Mutations in a minibinder against a Rhizobium ProQ/FinO domain protein

The target was the ProQ/FinO domain-containing protein from Rhizobium sp. MHM7A.

Target sequence: MRRSSLAWRRRMAKRLGQQDREAVLDFHKLLAKNHPQTFSDPASPVARLAPLKVGIHRDLCEKYPDVSKKTIRNFVNGYVYHPAYLRLTAVAQTNRIDLEGQVSGVVTEEQAQHSLALMEKHAAERKARQQSKSA

Starting binder: MSREIEELLRTIDDPDALREALDFIELSDDMLRFPNLEPTPDVPAEDLDDDLSPEERREIFAPIRLLALRTEIIRIRDRYRRRR

All structures and outcomes described here were computed, not measured in experiments.

1. I64→P ranked far worse than the starting design. From the binder's third helix, isoleucine had rested against target G78 and Y79, whereas proline only grazed target H28. The salt bridge between binder E59 and target R21 also disappeared. Proline has less reach than isoleucine and cannot donate a helical backbone hydrogen bond, so both lost packing and a disturbed helix probably contributed.

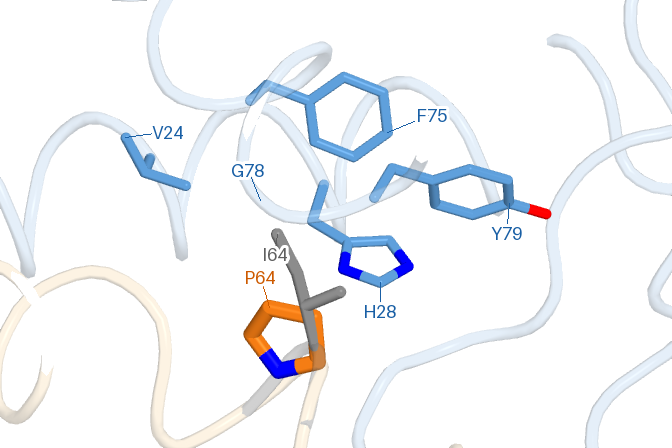
I64→P, with the old side chain in gray, the new one in orange, and target V24, H28, F75, G78 and Y79 in blue. Throughout, dashed lines are the polar contacts of just the one model drawn; the description keeps to bonds found in a majority of the models.

2. P63→A was predicted to weaken binding. Like the proline it replaced in the third helix, alanine lay against target L25, but the surroundings shifted. Binder I60 left target D20, and binder E56 came close to that like-charged residue while pairing with target K70. Although alanine usually suits a helix better, this proline may have set a local geometry that fitted the target.

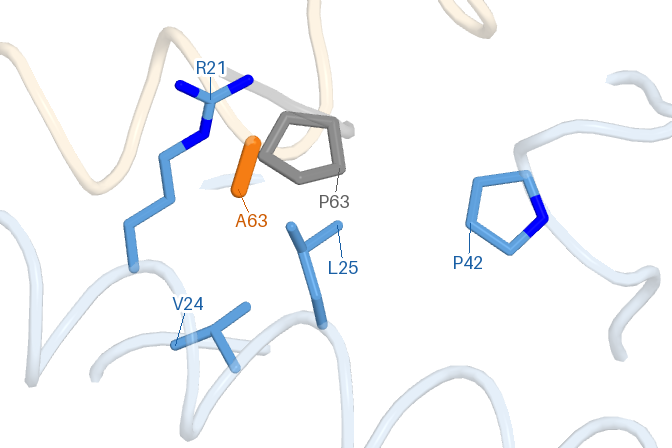
P63→A beside target R21, V24, L25 and P42.

3. F61→T left the ranking about the same, and the starting design remained the current lead. The phenylalanine, also in the third helix, had covered target N74, N77 and G78, while the smaller threonine reached only G78. Either the ring added little on this polar patch, or new contacts from binder F34 to target H122 and E125 made up for it. The hydrogen bond from binder D30 to target H122 was also lost without a net penalty.

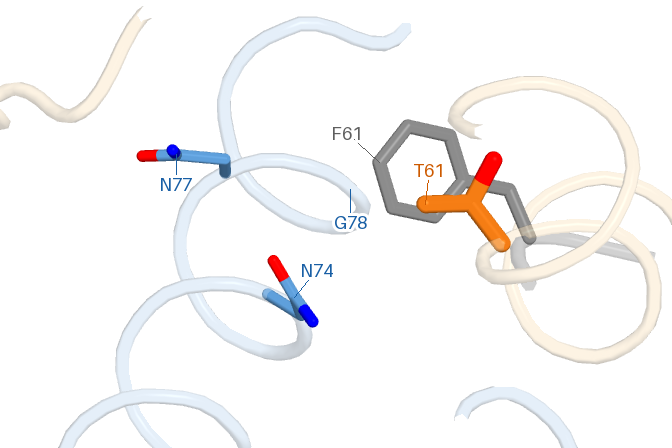
F61→T with target N74, N77 and G78.

4. With T71→V, the modelled interface improved, and the mutation was carried forward. Threonine in the third helix had only brushed target A47 and L49, but valine settled against both and against target R48. The two side chains are similar in size and shape, so exchanging a hydroxyl for a methyl probably gave this largely nonpolar spot a better partner. Elsewhere, binder D47 gained a backbone hydrogen bond to target N77.

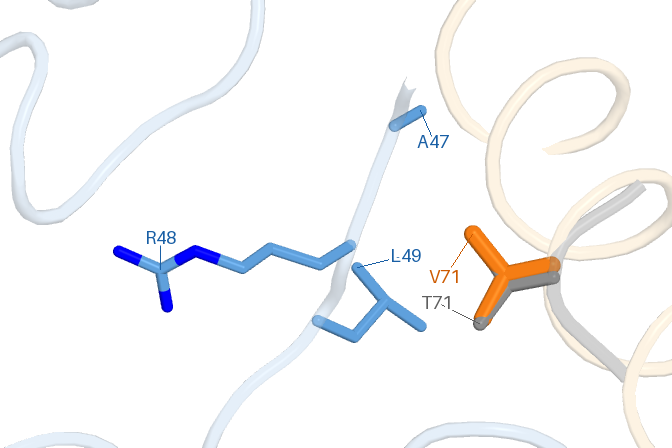
T71→V next to target A47, R48 and L49.

5. Predicted affinity fell with E59→D, relative to the current lead carrying V71. Glutamate had extended from the third helix along target K14, G17 and Q18 and formed a salt bridge with target R21. Aspartate kept the charge but made only glancing contact with R21. Being a methylene shorter, it apparently could neither span the gap nor lie along the target surface.

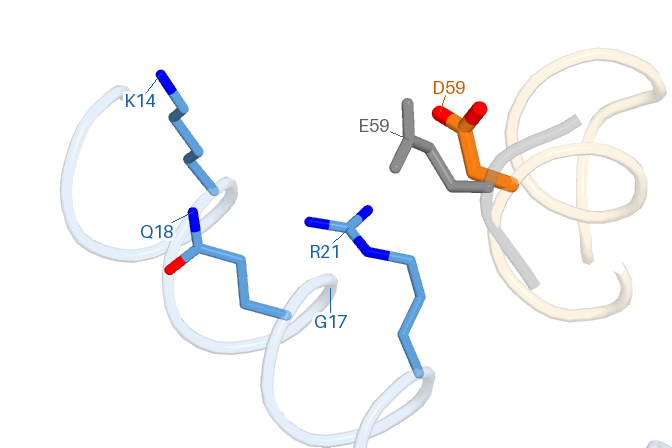
E59→D with target K14, G17, Q18 and R21.

6. D49→A was favored by the calculation and joined V71 in the current lead. In the long loop between the binder's second and third helices, aspartate had touched target R73 without forming a salt bridge. Alanine kept that contact, lay against target N77 as well, and made a backbone hydrogen bond to it. Binder D51 now paired with R73. A small neutral side chain may have let the loop sit closer and left the arginine to a better-placed acid.

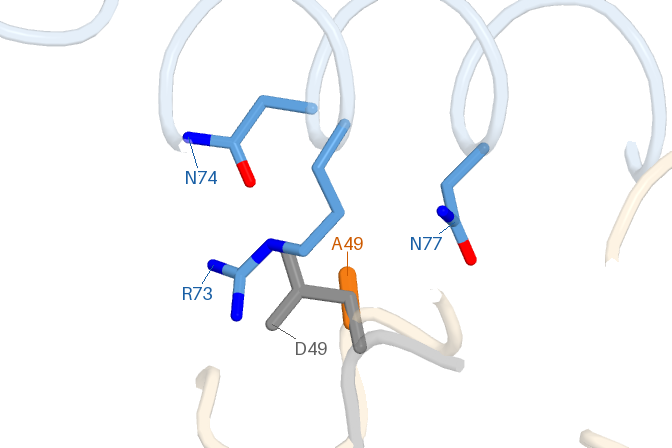
D49→A beside target R73, N74 and N77.

7. D47→F made no appreciable difference to predicted binding and was not kept. The loop aspartate had touched and hydrogen-bonded to target H57. Phenylalanine gave up that bond but spread across target H57, C61, I72, R73 and V76, and the backbone hydrogen bond to target N77 survived. The added nonpolar packing seemed to offset the lost polar interaction, so a broader footprint brought no net gain.

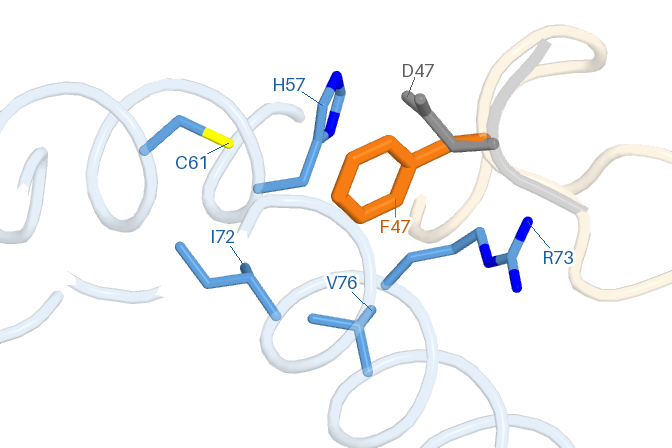
D47→F among target H57, C61, I72, R73 and V76.

8. The modelled interface deteriorated with A68→L. Alanine in the third helix had sat against target H82, and leucine additionally reached target L49 and Y79. However, binder D30 and M31 in the second helix both lost contact with target H122. The larger side chain may have acted as a wedge, gaining contacts locally while displacing the neighboring helix.

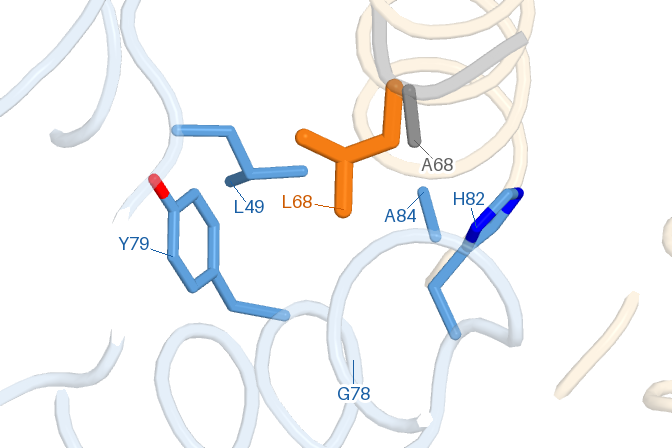
A68→L with target L49, G78, Y79, H82 and A84.

9. D42→S ranked about level with the current lead and was not adopted. The loop aspartate had contacted target V80 and Y85, with a hydrogen bond to Y85 and a salt bridge to target R96. Serine merely skimmed these residues and their neighbors. The loop may have compensated, since binder P41 gained a backbone-to-backbone hydrogen bond with target G55, and binder T40 and V43 closed in on V80.

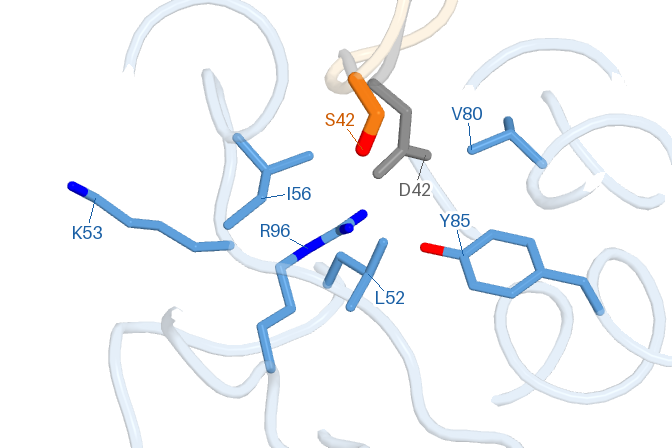
D42→S near target L52, K53, I56, V80, Y85 and R96.

10. E26→R was disfavored by the calculation. Glutamate in the second helix had formed a salt bridge with target R126, while arginine found no lasting partner. Binder D30 took over the pairing with R126 but let go of target H122. With target R126 and R129 both presenting positive charge to this helix, reversing the binder's charge probably spoiled an electrostatic match.

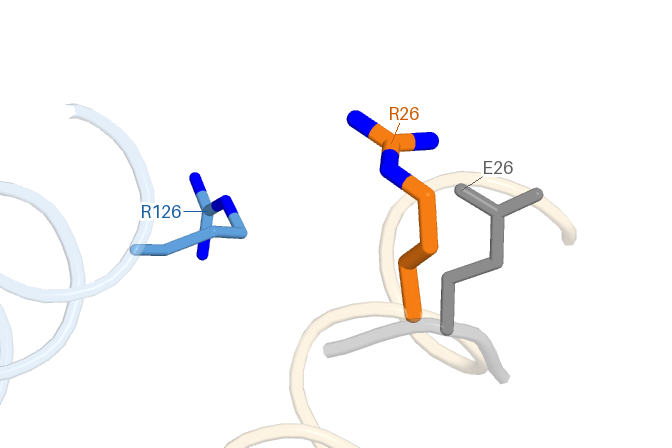
E26→R with target R126.

11. D30→P lowered predicted affinity. From the second helix, aspartate had leaned on target H122 and R126, hydrogen-bonded to H122 and formed a salt bridge with target R129. Proline made no persistent contact. The binder also shifted, losing the hydrogen bond from its S28 to target H82 while its E26 found target Q130. Removal of the carboxylate and strain in the helix were both plausible causes, and this trial could not separate them.

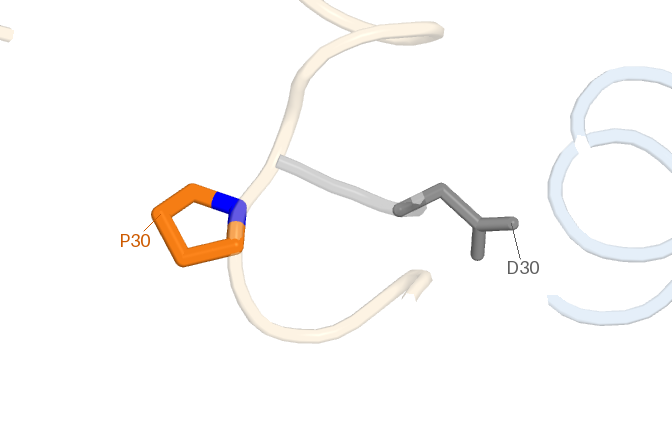
D30→P, with the old binder laid onto the new pose and no target residue close enough to be drawn.

12. E72→D was predicted to weaken binding greatly. The local contacts did not explain this, because aspartate in the third helix retained glutamate's salt bridge with target R87 and even added contact with target A84. Elsewhere, binder F24 lost R87 and binder D30 lost target H122. Holding the bridge with a shorter side chain might have pulled the arginine or the binder out of position, but that remained conjecture.

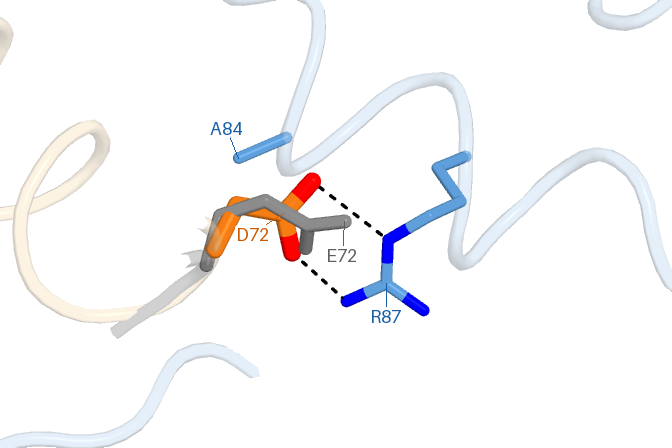
E72→D beside target A84 and R87.

13. With M31→P, the modelled interface deteriorated sharply. Methionine in the second helix had stretched between target P83 and H122, linking separate helices of the target, and proline held on to neither. Binder D30 also came away from H122, and binder N36 from target K121. The likely cost was the loss of a long nonpolar side chain, compounded by proline's disturbance of the backbone.

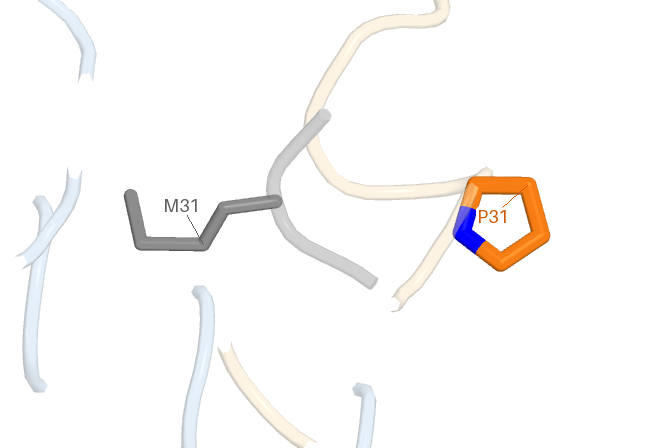
M31→P, with the old binder superimposed on the new pose and no target residue near enough to show.

14. L48→Q ranked far worse than the current lead. Leucine had nestled against target Y81, an aromatic residue that the binder's long loop also met through L37, T40 and V43. Glutamine had no stable contact with the target, and binder D30 and M31 lost target H122. A polar amide is a poor substitute for leucine against a ring, and the size of the penalty suggested that this contact helped anchor the loop.

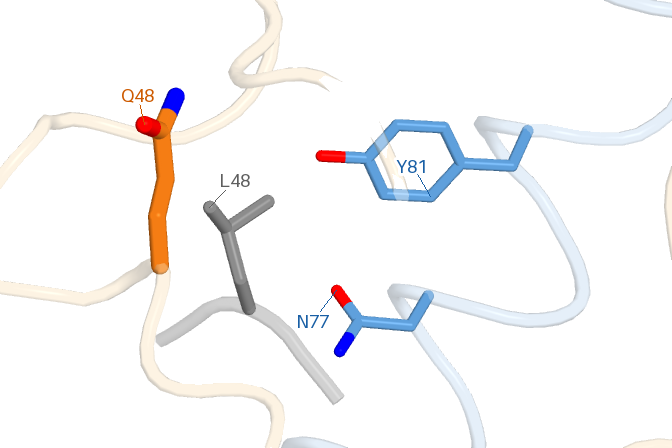
L48→Q with target N77 and Y81.

15. Predicted affinity fell with M31→T, though less steeply than with proline at the same position. Threonine still touched target P83 and H122, as methionine had. Around it, binder D30 lost H122 and binder N36 lost target K121, and new salt bridges from binder D23 and D30 to target R126 did not rescue the design. Together, the two substitutions suggested that a short, branched residue could do only part of methionine's job.

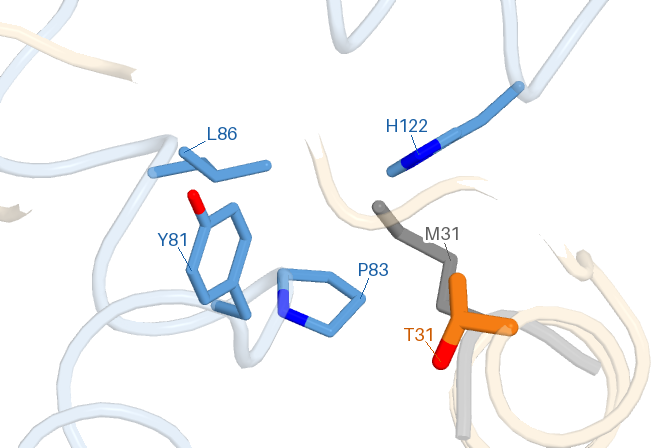
M31→T among target Y81, P83, L86 and H122.

16. The calculation disfavored F34→N. Just beyond the second helix, the loop phenylalanine had lain against target R129, whereas asparagine hydrogen-bonded to target E125 instead. Binder D30 and N36 again parted from target H122 and K121, respectively. Aromatic rings pack well against arginine, and a hydrogen bond competing with water was probably a poor exchange.

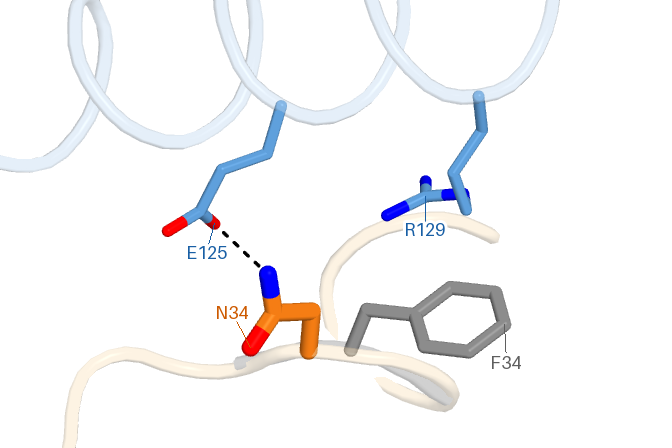
F34→N beside target E125 and R129.

17. F24→V left predicted affinity essentially unchanged, and the current lead stood. Phenylalanine in the second helix had covered target H82, P83, A84 and R87, of which valine reached only R87. Binder E20 gained a salt bridge with that arginine, while binder L27 met target M119 and binder S28 pressed against H82. These adjustments may have balanced the loss of the ring.

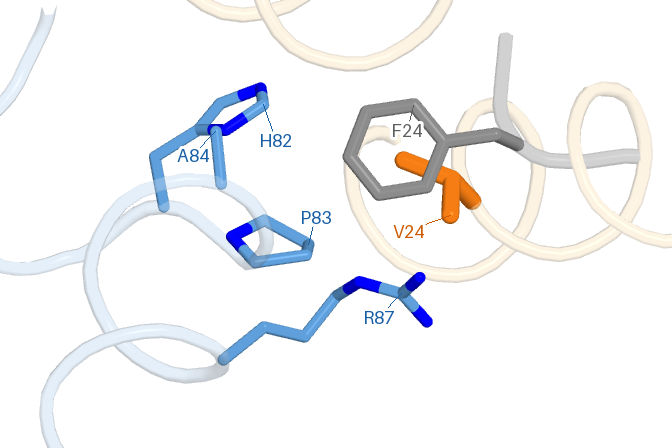
F24→V with target H82, P83, A84 and R87.

The best design overall carried D49→A + T71→V. It ranked far better than the starting design, and its interface was predicted with confidence.

Final binder: MSREIEELLRTIDDPDALREALDFIELSDDMLRFPNLEPTPDVPAEDLADDLSPEERREIFAPIRLLALRVEIIRIRDRYRRRR

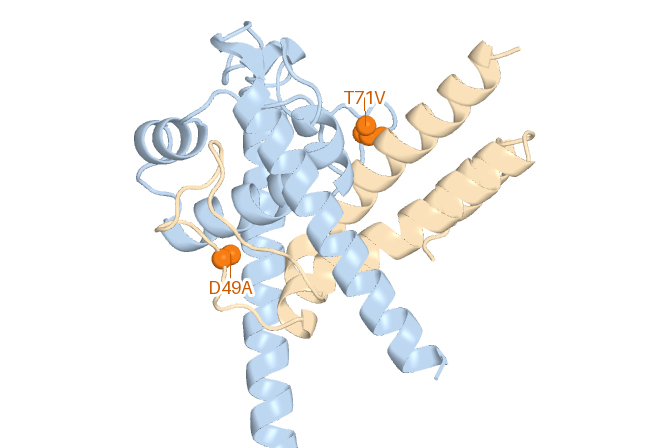
The whole final complex, with the target in pale blue, the binder in pale orange, and the side chains from D49→A + T71→V as orange spheres.

Against this target, the predictions favored well-fitted nonpolar side chains at the positions that appeared to carry the interface: binder L48 on target Y81, binder I64 near target G78, and the long binder M31 between target P83 and H122. They also preferred valine at binder position 71 against target A47 to L49, an aromatic ring at 34 against target R129, and the existing proline at 63. Alanine suited binder position 49, where the backbone met target N77, and position 68, beside target H82.

Among charged residues, the predictions favored binder acids facing target arginines: E26 with R126, D30 with R129, E59 with R21 and E72 with R87. Glutamate was preferred at 59 and especially at 72, even though aspartate offered the same charge. Binder positions 24, 42, 47 and 61 each tolerated the one substitution tried, so extensive contacts alone did not mark a residue as essential. The changes to avoid in the binder, by these predictions, were proline at 30, 31 or 64, polar replacements at 31, 34 or 48, extra bulk at 68, positive charge at 26, and shorter acids at 59 or 72.